Nanobody mutations against a BrnT family toxin

The target, a bacterial BrnT family toxin: MEKITRFEWDARNVGHIARHGVRPEETEEAFFGGPLFRRARKSLKAVFGRTDAGRYLFVVFVVKPGGVVRVVTARDMTAAERRYYRRDKEGLRDAEERVAGV

The starting nanobody: QVQLVESGGGVVQAGGSLRLSCAASGSTSNIDAMAWYRQAPGNVRRLVAAIASRNGYTNYEDSVRGRFTISRDNAENTVSLQMNSLKPEDTAIYYCNVALADYDGSGDDDSWGQGTQVTVSS

Predicted starting complex, target first:
């Protein structure tokens, strides 16, 4: 995946994520707050991440040429997703230790 | 199709206030959000504020947060922008915009107003 160079916002995706009480700023934070990236359907990607204030977000996005991220939707994680994230983050911590030990 | 009618622009001294209004008519049942954008001379059009139709959640550009208030009149599909403590850097053409509840996020052009000039003199 290309390095993220910027986020694409407009009234459309701002309005869409507002349905879930999520701001563009919080959505961007989730990409850098302990992110757990996953593939979604078709060309969509997903990230489970935490905001600076500690919210647990699930974000669906596409990556456009030049490392431009367009957010499709963003919402709070469900309880099951938070449990998954926390378990996988512990596993991810183990993986990070292995990489660091190389 | 959605038609947008803007009003409220003008010339004001720094520190002053203006209230912009935009009424949407036509096929308005699918409006997902209403917003104001602005374009200063030599710059691209940028989002100023948005308000979601469903829950009234708002979002503001950082430079206007605390000074501008976007609001919506549900009965008339009207969005307003109350602009307080105006500064010369707020000088721009202000555009009303609606985003329709979209089927696939294709980036189709949404409806735009003609724009209304706001000029803040120092």
């Amino acid at each position: 995946m290309e390095k993220i160079t910027r986020f694409e916002w407009d009234a459309r995706n701002v309005g869409h994520i507002a349905r879930h009480g999520v701001r563009p700023e919080e959505t961007e934070e989730a990409f850098f707050g302990g992110p757990l990236f996953r593939r979604a359907r078709k060309s969509l990607k997903a990230v489970f991440g935490r905001t600076d204030a500690g919210r647990y977000l699930f974000v669906v996005f596409v990556v456009k040429p030049g490392g431009v991220v367009r957010v499709v939707t963003a919402r709070d994680m469900t309880a099951a997703e938070r449990r998954y994230y926390r378990r996988d983050k512990e596993g991810l911590r183990d993986a990070e230790e292995r990489v660091a030990g190389v | 199709q959605v038609q947008l009618v803007e009003s409220g622009g003008g010339v004001v001294q720094a520190g002053g206030s203006l209230r912009l209004s935009c009424a949407a008519s036509g096929s308005t049942s699918n409006i997902d959000a209403m917003a104001w954008y602005r374009q200063a001379p030599g710059n691209v059009r940028r989002l100023v504020a948005a308000i979601a139709s469903r829950n009234g959640y708002t979002n503001y550009e950082d430079s206007v947060r605390g000074r501008f208030t976007i609001s919506r009149d549900n009965a008339e599909n009207t969005v307003s922008l109350q602009m307080n403590s105006l500064k010369p850097e707020d000088t721009a053409i202000y555009y009303c915009n609606v985003a329709l509840a979209d089927y696939d996020g294709s980036g189709d052009d949404d409806s735009w107003g003609q724009g209304t000039q706001v000029t803040v003199s120092s």

The site spans target W9 to P24, a largely helical patch with adjoining loops. At the start, binder A35, Y37 and A99 meet target A11, while binder Y57 lies against target A18, V22 and R23. Binder D32 forms a salt bridge with target R19, as do binder D102 and D110 with target R12. Numbering is sequential along each chain and follows no antibody scheme.

Every structure and binding outcome here is a prediction from a modelled interface, not a measurement. Each mutant is made from, and compared with, the baseline, the best design so far.

1. Problem: What does N55G do in CDR2? Solution: Predicted binding is improved, and the mutant becomes the baseline. The hydrogen bond from N55 to the target A18 backbone disappears, but binder R54 now rests against A18. Glycine makes no steady contact, so it may help by letting the loop adjust.

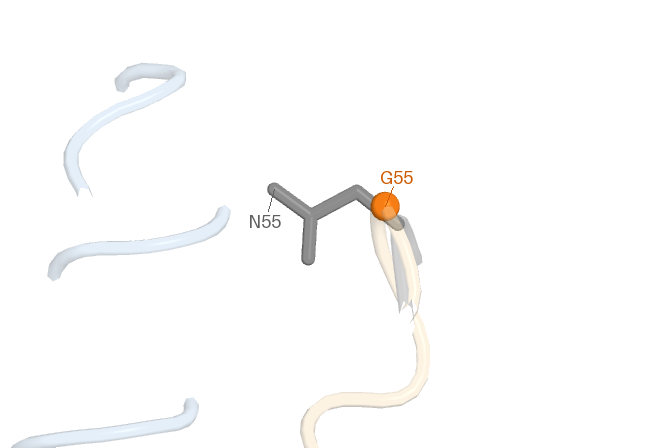
N55G, with the old binder overlaid on the new pose, the old side chain gray and the new residue orange; target residues, blue in other close-ups, are too distant to appear. These views use one predicted model apiece and draw its polar contacts as dashes; the text follows the consensus of the predictions, so the two can differ.

2. Problem: How does A33V fare in CDR1? Solution: The mutant is predicted to bind much more weakly. A33 sits against target A11, whereas valine yields no reliable pose. A branched side chain may be too bulky here.

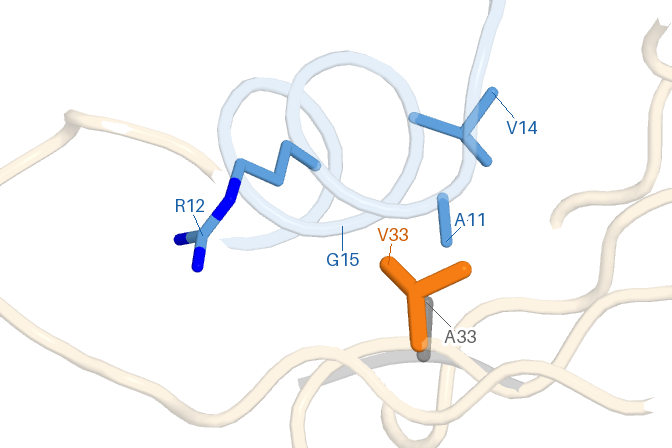
A33V overlaid on the earlier pose, with target A11, R12, V14 and G15.

3. Problem: What about an aromatic ring there, A33Y? Solution: The modelled interface deteriorates sharply. With tyrosine replacing the methyl group beside target A11, the binder cannot be placed confidently, again suggesting limited room.

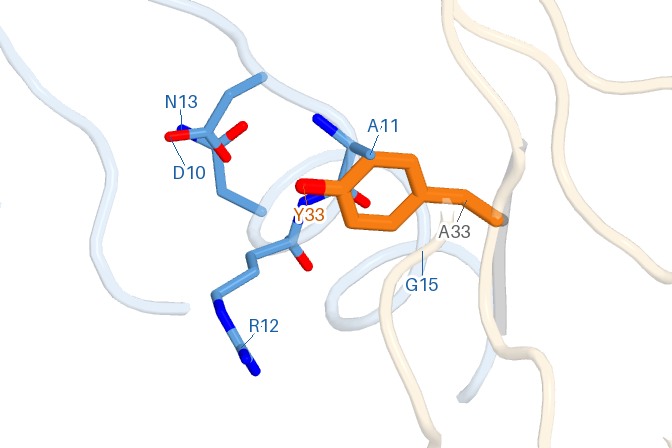
A33Y overlaid on the earlier pose, with target D10 to N13 and G15.

4. Problem: What follows from D108Q in CDR3? Solution: The mutant is predicted to bind more tightly and is carried forward. D108 has no steady target contact, while glutamine just brushes target R12. Its longer, neutral side chain may fit better, though so faint a contact explains little.

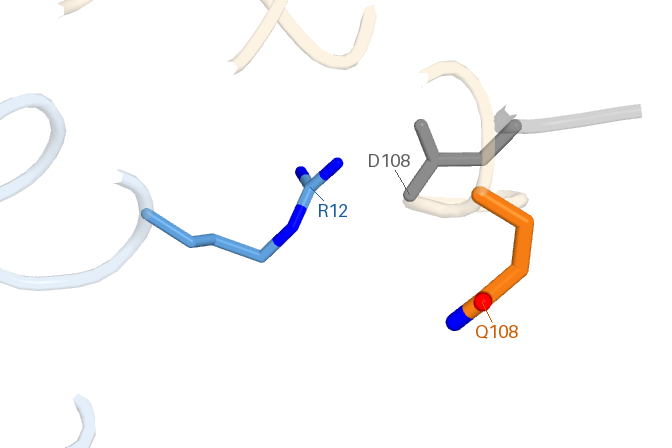
D108Q with target R12.

5. Problem: What is the effect of Y57R in CDR2? Solution: Predicted binding is greatly reduced. Tyrosine covers target A18, G21, V22 and R23, but arginine gives no dependable pose. Losing the broad ring probably matters, and positive charge near R23 may add to the cost.

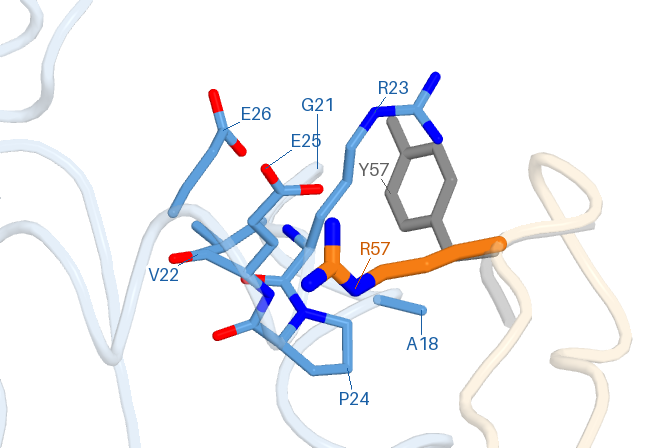
Y57R overlaid on the earlier pose, with target A18 and G21 to E26.

6. Problem: How does A99V play out in CDR3? Solution: It is predicted to be strongly deleterious on this baseline. Alanine nestles against target A11 and R12, and the valine mutant has no convincing pose. The contacts do not reveal why.

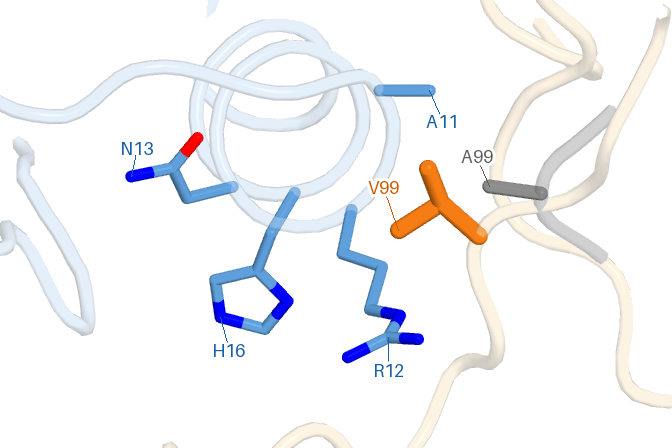
A99V with target A11, R12, N13 and H16.

7. Problem: What does N59M do in CDR2? Solution: The modelled interface improves, making this the baseline. Methionine keeps asparagine's contacts with target W9 and P24 and also reaches V14. A flexible, nonpolar chain plausibly suits this hydrophobic patch.

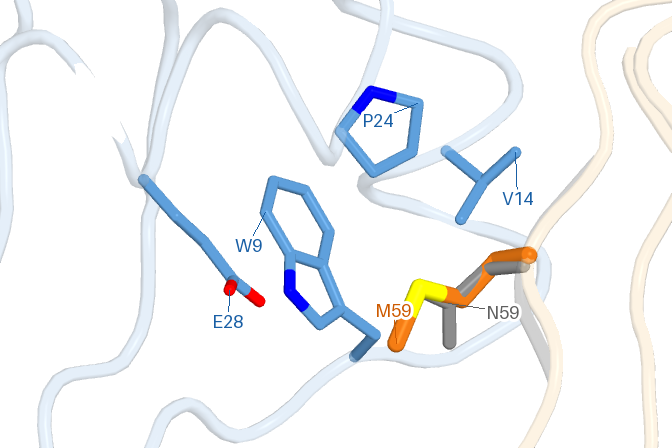
N59M with target W9, V14, P24 and E28.

8. Problem: What happens when A52L, T58M and Y103D come together? Solution: Predicted binding is severely reduced, and no trustworthy pose emerges. In the baseline, A52 grazes target V14, G15 and A18, T58 grazes target P24, and Y103 leans on target R12. This mutant alone cannot apportion the blame.

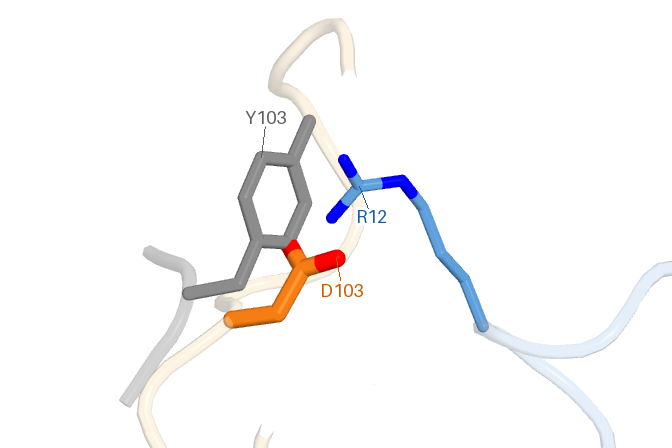
Y103D overlaid on the earlier pose, with target R12.

9. Problem: Where does A33W lead? Solution: The mutant is predicted to bind far more weakly, and its placement is uncertain. Three larger residues now fare alike, suggesting that the contact with target A11 needs something as small as alanine.

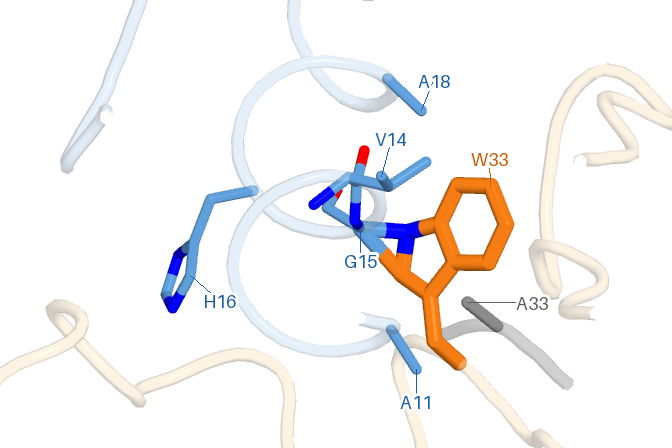
A33W with target A11, V14, G15, H16 and A18.

10. Problem: What does D110E do in CDR3? Solution: Predicted binding is essentially unchanged, so the baseline keeps D110. Glutamate preserves the salt bridge to target R12 but loses the packing against it, while binder A35 gains contact with target A11. Either acid seems to serve.

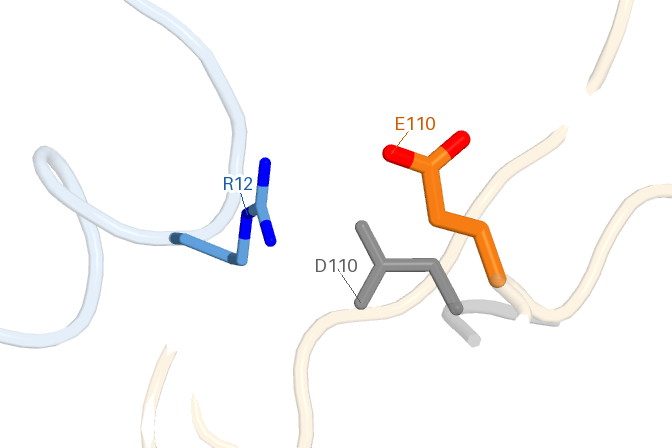
D110E with target R12.

11. Problem: How does Y57L compare with the baseline? Solution: The modelled interface deteriorates markedly. Leucine retains target A18 and R23 but loses G21 and V22, and a new contact between binder Y37 and target D10 does not compensate. Hydrophobicity apparently cannot replace the ring's breadth.

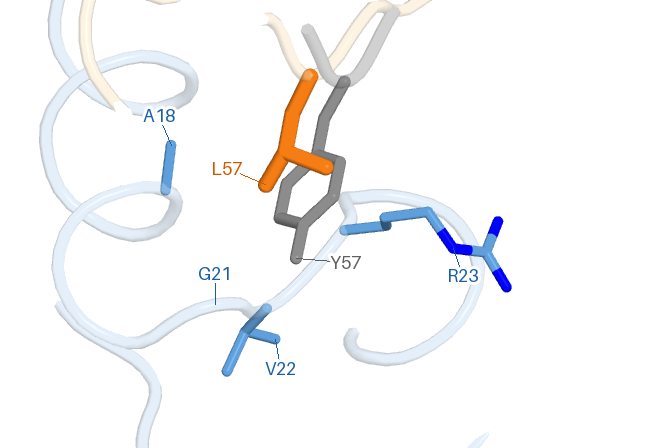
Y57L with target A18, G21, V22 and R23.

12. Problem: What comes of N97W in CDR3? Solution: It is predicted to be highly deleterious. Asparagine only skims target A11, whereas tryptophan presses on A11 and R12, and the pose shifts. New contacts form with target D10, V14 and H16, but binder Y37 loses its hydrogen bond to the A11 backbone, and binder L47 and A50 leave target W9 and V14. The large ring seems to unseat the nanobody.

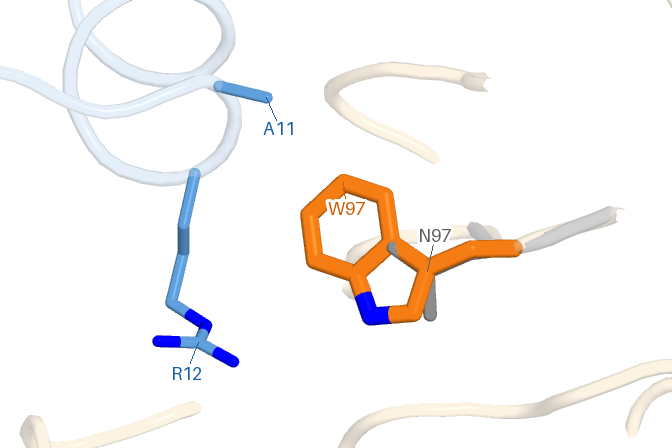
N97W with target A11 and R12, the old binder overlaid on the new pose.

13. Problem: What do Y57P, N97V and A101P do jointly? Solution: Predicted binding is drastically reduced, with no reliable pose. The mutations remove Y57's broad ring and replace residues lightly touching target A11 and R19. The prolines may also distort the loops, but these effects cannot be separated.

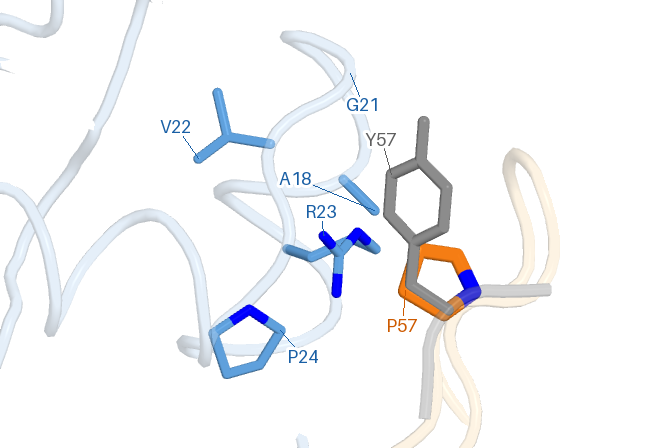
Y57P with target A18 and G21 to P24.

14. Problem: What about A99V, D102S and D110E together? Solution: The mutant is predicted to bind more tightly, and all three mutations enter the baseline. V99 contacts target A11 and R12 as alanine does, neither residue at 102 has a steady contact, and E110 keeps the R12 salt bridge without the packing. Since A99V alone fares badly on an earlier baseline, its effect appears to depend on context. The contacts leave the gain unexplained.

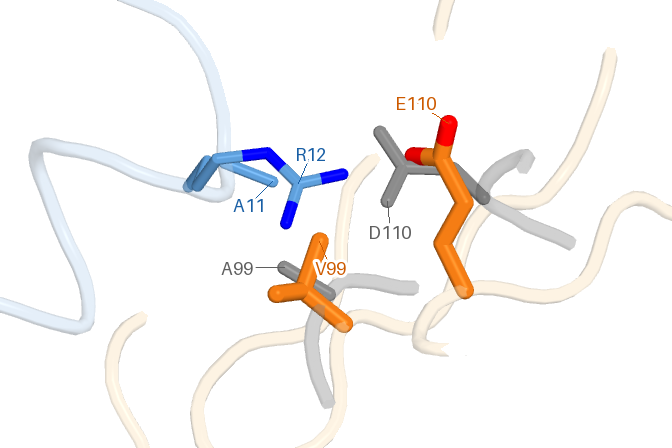
A99V and D110E with target A11 and R12.

15. Problem: What is the effect of M59L? Solution: It is predicted to be roughly neutral, and M59 stays. Leucine reaches the same target residues, W9, V14 and P24, although binder L47 loses its contact with W9. The two nonpolar side chains look interchangeable here.

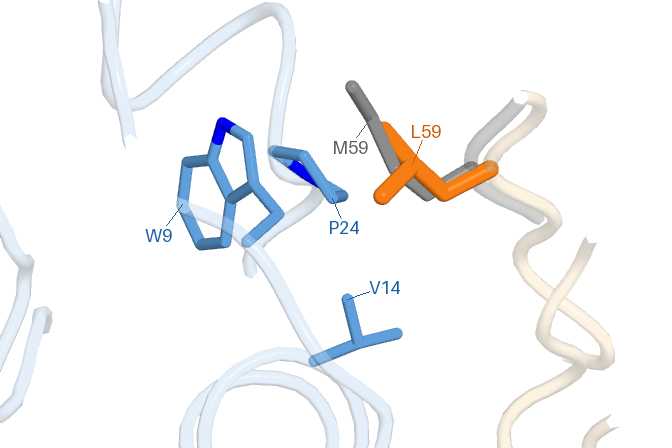
M59L with target W9, V14 and P24.

16. Problem: How does A35L fare in CDR1? Solution: The modelled interface deteriorates badly. Alanine lies just within reach of target A11, and leucine leaves the pose unresolved. A light contact need not mean there is space to fill.

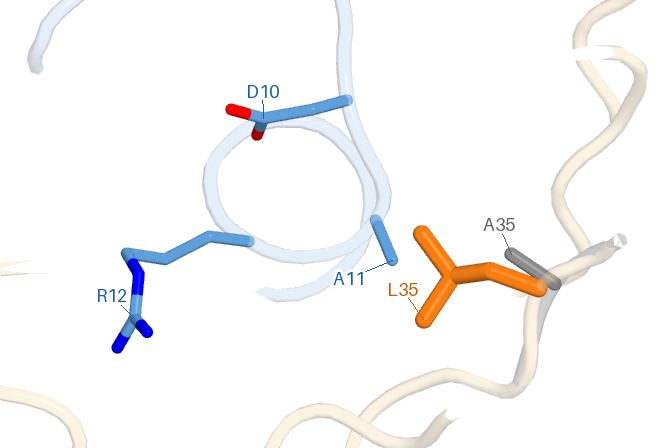
A35L overlaid on the earlier pose, with target D10, A11 and R12.

17. Problem: What does A52L do by itself? Solution: The mutant is predicted to bind much more weakly and cannot be placed with confidence. Leucine probably crowds target V14, G15 and A18, which alanine merely brushes. This mutation could suffice to explain mutant 8.

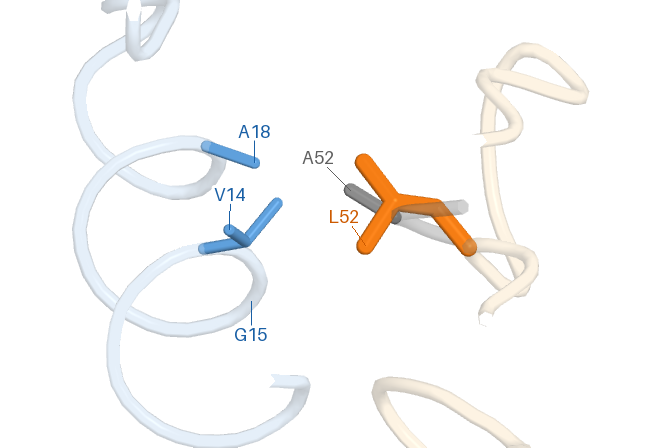
A52L with target V14, G15 and A18.

18. Problem: What results from combining M59N, L100T and Y103D? Solution: Predicted binding is improved, and the trio is kept. Restored N59 touches target W9 and P24 but gives up V14. Positions 100 and 103 have no steady target contact before or after, while binder R54 gains a hydrogen bond to the target R19 backbone. That bond may contribute, but no single mutation can be credited.

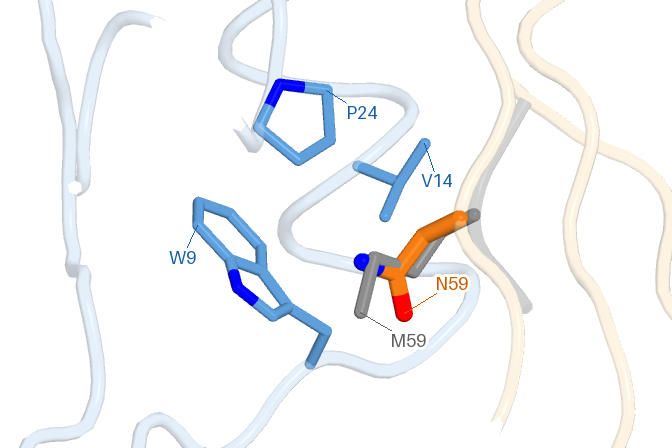
M59N with target W9, V14 and P24.

19. Problem: How does Y57R behave on this baseline? Solution: It is again predicted to be strongly deleterious. No dependable pose remains without tyrosine across target A18 and G21 to R23, so the preference for the ring seems to persist.

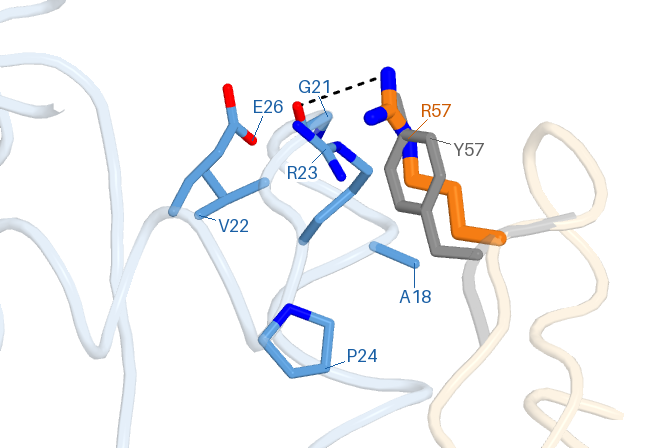
Y57R with target A18, G21 to P24 and E26.

The best design overall is mutant 18: QVQLVESGGGVVQAGGSLRLSCAASGSTSNIDAMAWYRQAPGNVRRLVAAIASRGGYTNYEDSVRGRFTISRDNAENTVSLQMNSLKPEDTAIYYCNVVTASDDGSGQDESWGQGTQVTVSS

It carries N55G, A99V, L100T, D102S, Y103D, D108Q and D110E. Its interface is confidently modelled, and it is predicted to bind far more tightly than the starting nanobody.

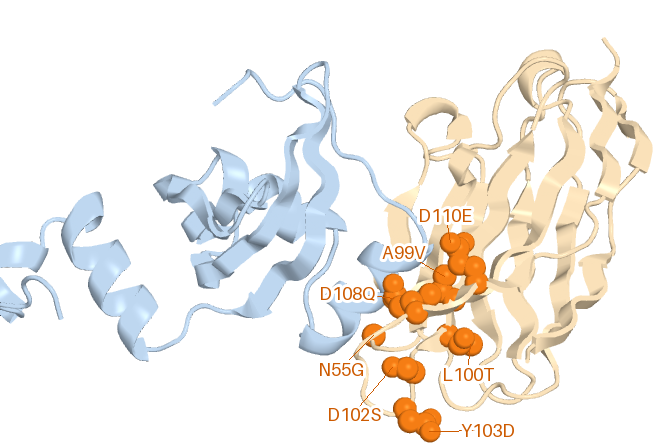
The final complex, with the target pale blue, the binder pale orange and side chains that differ from the start as orange spheres.

What does this target want from a binder? The predictions favor tyrosine at binder position 57, spread across target A18 and G21 to R23, and small side chains at binder 33, 35 and 52, facing the target helix. In the final model, binder Y37 hydrogen bonds to the target A11 backbone, binder L47 covers target W9 and D10, and binder A50 meets target V14.

They also favor acidic and polar partners for target R12 and R19. R12 takes a salt bridge from either acid at binder 110 and hydrogen bonds from binder Q108. R19 takes a salt bridge from binder D32 and hydrogen bonds from binder R54 and G105. Glycine is preferred to asparagine at binder 55, while 59 accepts asparagine, methionine or leucine, depending on context. Valine at 99 is favored only in company with other mutations. The changes to avoid, by these predictions, are added bulk at 33, 35 or 52, tryptophan at 97, and loss of the ring at 57.